Replacements in a minibinder against an SH2 domain-containing protein

The target is an SH2 domain-containing protein from Spirurina.

Target sequence: MHCRTEWIYPIDENLEKQLRQVAYFCRFAHRNNVISALLEQSEGAFVIRLSESKRKCLALSVRVPFSHNPTGVSHYLIIRNNNGFKLRGSNKYFPSIPMLVTHHSVMPEQLPCRLIFAHWGNRWKCTETNNNYDYPPNDNDDKCSKVGNDNQ

Starting minibinder: MSKEELERAALEAAREMAKNPLKGADRFFRLLAAALRRGITNISFYDNIEKVFEEMSKSENPENRQQGKETYEYIKWVKEEMEEKERRRR

The predicted pose of the binder on its target:
Amino acid sequence: MHCRTEWIYPIDENLEKQLRQVAYFCRFAHRNNVISALLEQSEGAFVIRLSESKRKCLALSVRVPFSHNPTGVSHYLIIRNNNGFKLRGSNKYFPSIPMLVTHHSVMPEQLPCRLIFAHWGNRWKCTETNNNYDYPPNDNDDKCSKVGNDNQ
Amino acid sequence: MSKEELERAALEAAREMAKNPLKGADRFFRLLAAALRRGITNISFYDNIEKVFEEMSKSENPENRQQGKETYEYIKWVKEEMEEKERRRR
């Protein structure tokens, strides 16, 4: 999705403050590290992370059923604009990331399973100062091109 | 954790969020999600949470007031869903 009206660059100060309060936000971890961590978790476990695409969108990475994605992890872009936050492809906007993930833990909508809150503790907070892991380029292209599945 | 302990914890978290939304929202929404997944249909529990956010929607702080209103409207929707689930069980 490349419509400019649906995207808000970069994380502003208020959003960053909010995201630093949640255990599921991962600012700096490499995509492979997120995937490995999610594979250790039950279906529905998730992480919110920065997409390092040119638009710097937020992404939702989810441990999904292998029947949906043989790799066991799917990635979904989160669109932010003046209406709030939504998953790409959805018509539902939410005022905040916590409300978005809470809703999808009860009603999965277009997700293949309900989200669950894994016990991340401080796992994603310790990498901030010494790791400059970025999401690999083209995570949007993975959704738009034929790949193993979700690698969005 | 028993359903009653979860209800108590979620209500406490709602009150914490009403006082300090930046720090309290994550805990409240995580506990609310747990309550919903456990199928808690105790209307008194949802009424008490609704009252917390109704009061928050009257906050003198404009950001807290807006967040209180948004959360209040979401809790109203949740309560209606839980009331419908309870009717279907009868």

Every structure and every effect on binding described here is predicted by computation, not measured.

What happens when the binder's Asp26, in helix 2, changes to His? Predicted affinity is lower. Neither design can be placed reliably on the target, so contacts offer no explanation. The starting design remains the current lead.

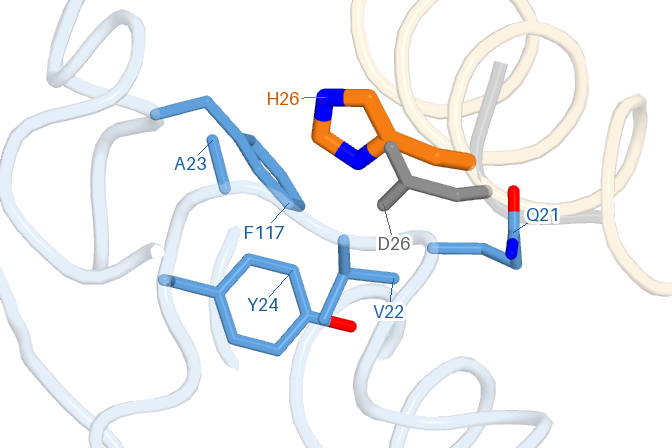
Asp26 to His, with the old side chain in gray, the new one in orange, and target residues Gln21, Val22, Ala23, Tyr24 and Phe117 in blue. Here and below, any dashes link polar atoms that lie close in one sampled model; a bond that most other predictions lack is treated as absent in the text.

What about Tyr74 to Phe, in the binder's helix 4? Predicted affinity is far higher, and this variant becomes the current lead. The binder now takes a definite position, with Phe74 against the target's Met99, Thr102 and His103. Only a hydroxyl has been removed, which suggests that this patch welcomes an aromatic ring but has trouble burying a polar tip.

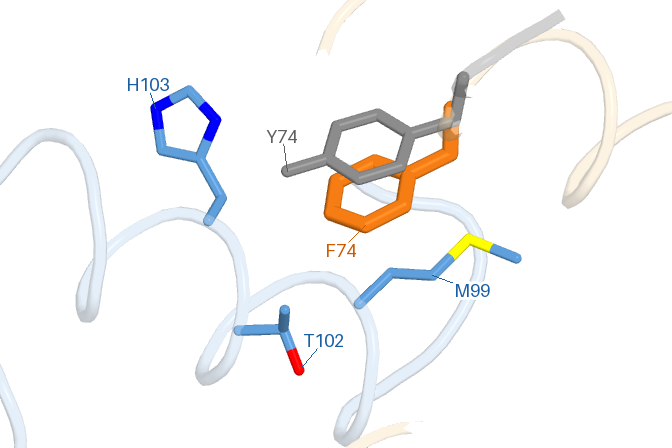
Tyr74 to Phe, beside the target's Met99, Thr102 and His103.

How does Gly24 to Tyr, in the binder's helix 2, fare? It lowers predicted affinity and is dropped. Neither residue makes lasting contact with the target, so the interface does not account for the loss.

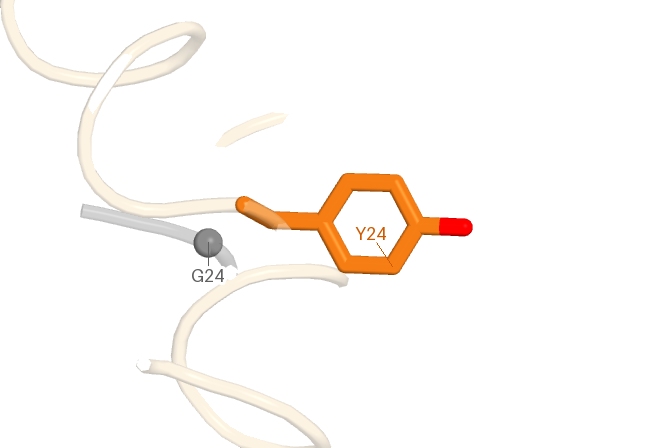
Gly24 to Tyr, with no target residue near enough to draw.

What comes of combining Lys23 to Arg and Arg37 to Met in the binder's helix 2 with Glu70 to Tyr in helix 4? Predicted affinity is much lower, and none is kept. In the current lead, Lys23 grazes the target's Gln21, Arg37 sits near its likewise positive Arg114, and Glu70 rests on its Pro95. The variant has no dependable placement, and the blame cannot be assigned to one replacement.

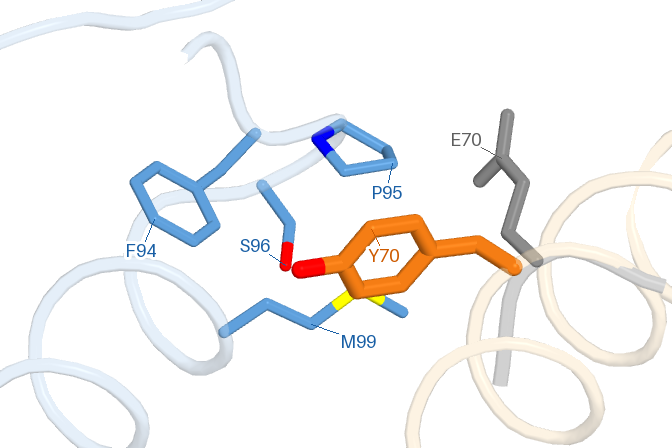
Glu70 to Tyr, overlaid on the earlier design's pose, near the target's Phe94, Pro95, Ser96 and Met99.

What if the binder's Phe74 changes to Leu? Predicted affinity falls sharply, so Phe stays. The ring lies against the target's Met99, Thr102 and His103, whereas the Leu variant finds no clear position. Being nonpolar is apparently not enough here: the ring's size and flat shape probably matter.

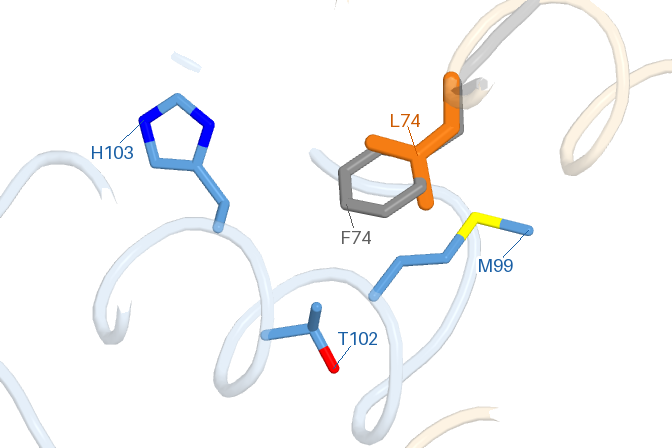
Phe74 to Leu, overlaid on the earlier design's pose, with the target's Met99, Thr102 and His103.

How does the binder respond to Ala33 to Glu, Arg37 to Lys and Phe74 to Asn together? Its predicted affinity is far lower, and the current lead stands. Ala33, in helix 2, had touched the target's Phe117, Arg37 had been near its Arg114, and Phe74 had covered the patch around its Met99. Now the placement is uncertain. Polar groups at two packing positions are a plausible cause, though neither is tested alone.

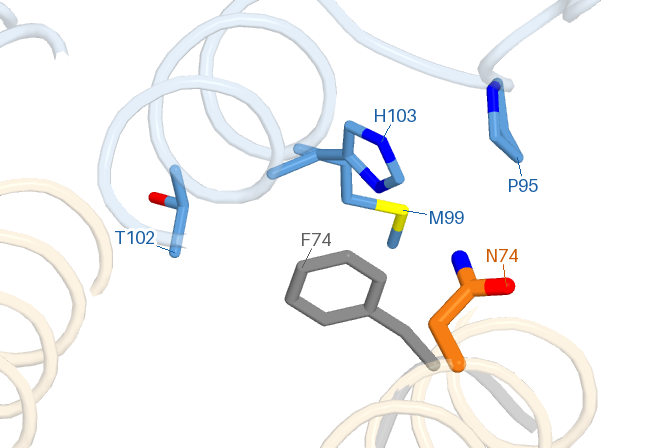
Phe74 to Asn, overlaid on the earlier design's pose, with the target's Pro95, Met99, Thr102 and His103.

What does Trp77 to Tyr do in the binder's helix 4? It gives much higher predicted affinity and is carried forward. Trp lay against the target's His103 and Met107, while Tyr gives up Met107, stays against His103 and hydrogen bonds to it. Elsewhere, the binder's Arg37 now meets the target's Ser105 and hydrogen bonds to its backbone. The smaller ring likely offers the histidine a well-placed hydroxyl and may let helix 2 settle closer.

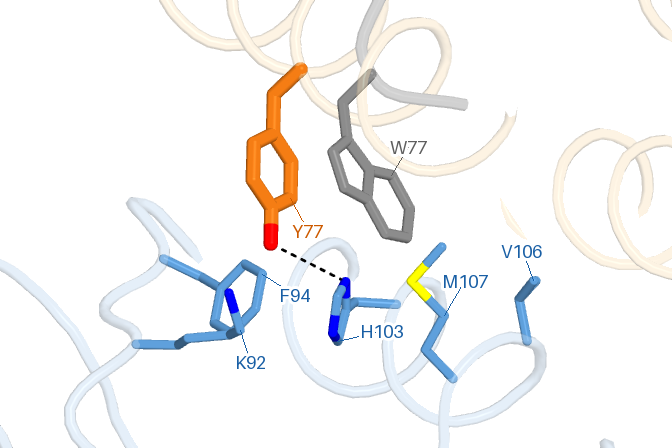
Trp77 to Tyr, among the target's Lys92, Phe94, His103, Val106 and Met107.

And changing the binder's Asp26 to Ala? Predicted affinity is about the same, so Asp is retained. Both residues touch the target's Val22, suggesting that this contact needs no charge. The variant adds packing between its Ala33 and the target's Thr102, and a hydrogen bond between its Tyr77 and the target's Lys92, without a net benefit.

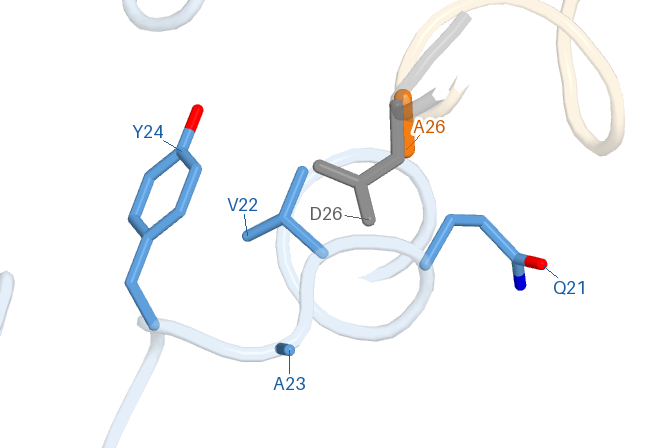
Asp26 to Ala, near the target's Gln21, Val22, Ala23 and Tyr24.

What follows from changing the binder's Ala33 to Leu? Predicted affinity drops steeply, and Ala is kept. Its methyl group fits against the target's Phe117, but with Leu the binder cannot be positioned with confidence. There is probably too little room for a larger side chain.

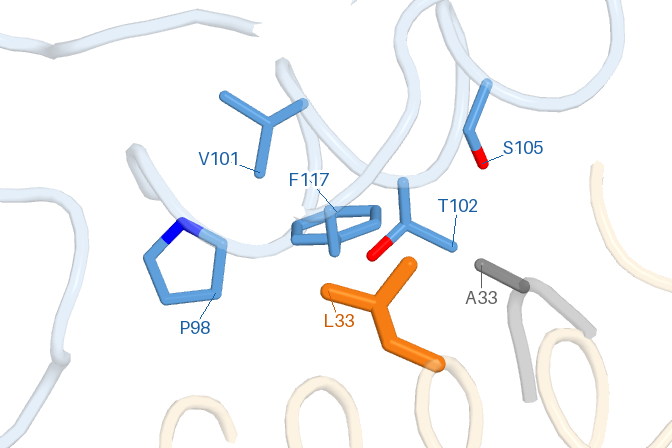
Ala33 to Leu, with the target's Pro98, Val101, Thr102, Ser105 and Phe117.

What about Phe29 to Asp and Leu36 to Asp in the binder's helix 2, along with Glu70 to Ala? This variant has far lower predicted affinity and is set aside. In the current lead, Phe29 covers the target's Pro98 and Met99, Leu36 meets its Val106, and Glu70 its Pro95. No reliable arrangement survives, perhaps because two carboxylates would face nonpolar surface, though the three effects cannot be separated.

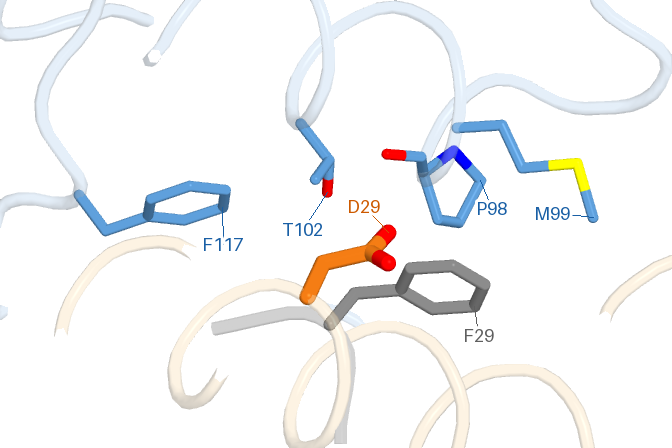
Phe29 to Asp, overlaid on the earlier design's pose, with the target's Pro98, Met99, Thr102 and Phe117.

How does a binder with Phe29 to Tyr, Glu70 to Asp and Phe74 to Gly compare? Predicted affinity is much lower, leaving the current lead unchanged. The original residues together cover the target's Pro95, Pro98, Met99 and Thr102, while the variant has no settled position. Losing the Phe74 ring could be enough, given the Leu result there, but the other replacements may contribute.

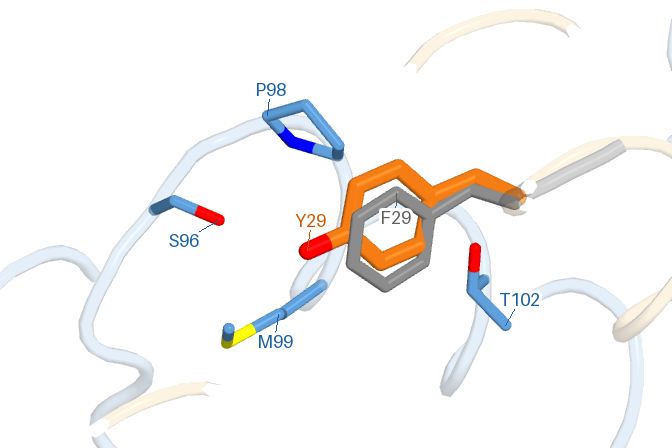
Phe29 to Tyr, overlaid on the earlier design's pose, with the target's Ser96, Pro98, Met99 and Thr102.

What is the effect of the binder's Leu36 to Tyr? It sends predicted affinity far lower and is discarded. Leu sits against the target's Val106, and with Tyr no convincing complex emerges. This small nonpolar contact may not accommodate a long ring with a polar end.

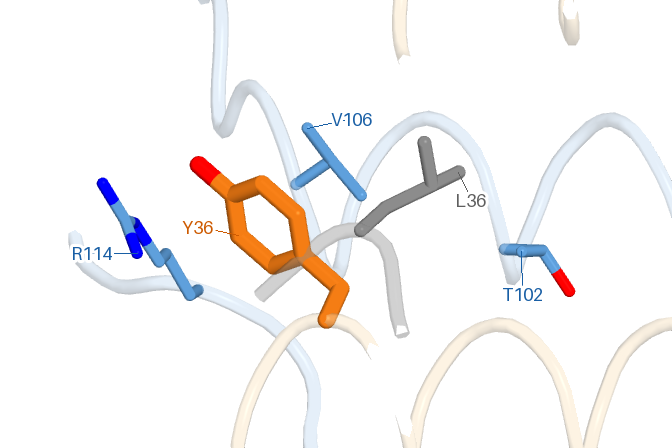
Leu36 to Tyr, beside the target's Thr102, Val106 and Arg114.

What happens with Lys85 to Leu, in the binder's helix 4? Predicted affinity hardly moves, and Lys stays. Lys only brushes the target's Val106 and Leu makes no consistent contact, as would fit a position on the fringe of the interface.

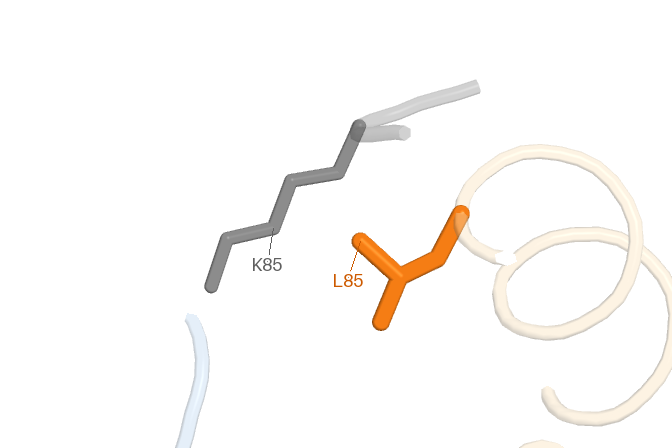
Lys85 to Leu, with the old binder overlaid on the new pose and no target residue near enough to draw.

How does the binder's Phe29 to Leu turn out? Predicted affinity is lower, so Phe remains. Leu still touches the target's Pro98 and Met99 and also reaches Thr102. The binder's Phe74 and Met82 gain contact with the target's His103 and Met107, respectively. However, the binder's Ala33 loses the target's Phe117, and its Glu81 approaches the target's likewise negative Glu109. The smaller side chain may shift the binder into a poorer fit despite the added contacts.

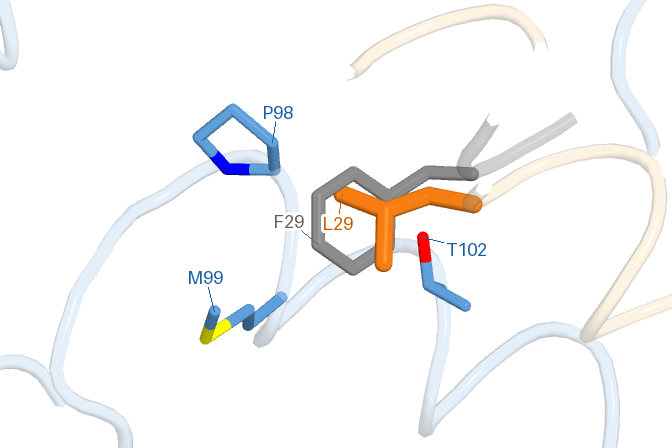
Phe29 to Leu, against the target's Pro98, Met99 and Thr102.

What results from the binder's Leu11 to Val in helix 1, Ala25 to Ile in helix 2 and Glu80 to Lys in helix 4? Predicted affinity is higher, and all three are kept. Ala25 had no stable contact, whereas Ile reaches the target's Gln18 and Pro98. The binder's Asp26 also gains a hydrogen bond to the backbone of the target's Ala23. Positions 11 and 80 make no lasting target contact before or after. The added nonpolar bulk at 25 is one possible explanation, but no variant isolates it.

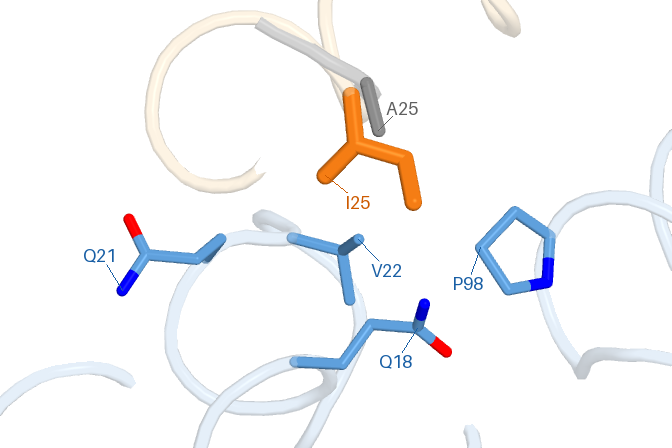
Ala25 to Ile, near the target's Gln18, Gln21, Val22 and Pro98.

Which design is best overall? It is this last variant, with far higher predicted affinity than the start and a confidently modelled interface. It carries Leu11 to Val, Ala25 to Ile, Tyr74 to Phe, Trp77 to Tyr and Glu80 to Lys.

Final sequence: MSKEELERAAVEAAREMAKNPLKGIDRFFRLLAAALRRGITNISFYDNIEKVFEEMSKSENPENRQQGKETYEFIKYVKKEMEEKERRRR

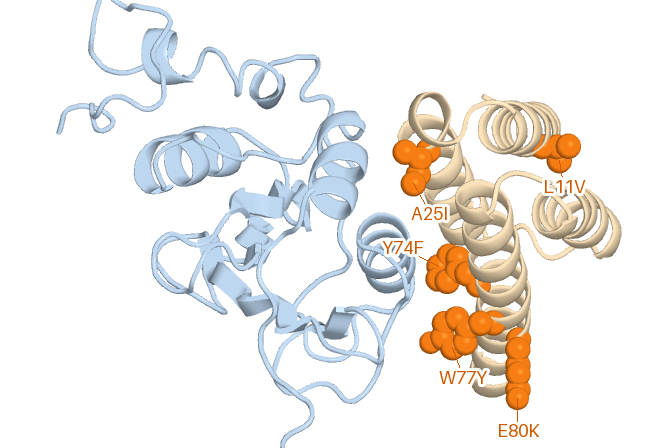
The whole final complex, with the target in pale blue, the binder in pale orange and the side chains that differ from the start as orange spheres.

What does this target want from a binder? The predictions favor a largely nonpolar face, built from helices 2 and 4, over the target helix bearing Pro98 through Val106. On binder helix 4, they favor Phe at 74, against the target's Phe94, Met99 and Thr102, and Tyr at 77, hydrogen bonded to its His103. On helix 2, they favor Phe at 29 over the target's Pro98, Met99 and Thr102, a small Ala at 33 against its Phe117, and an aliphatic Leu at 36 against its Val106. Ile at 25 may usefully extend this face.

Polar contacts complete the modelled interface, though their individual worth is not established. The binder's Asp26 hydrogen bonds to the target's backbone at Ala23, its Arg37 to the target's backbone at Ser105 and Leu115, and its Arg30 to the target's His119.

In the binder, the predictions argue against Tyr or Leu at 74, Trp at 77, Leu at 29 or 33, and Tyr at 24 or 36. Less directly, the combined replacements also warn against putting charges on the nonpolar face.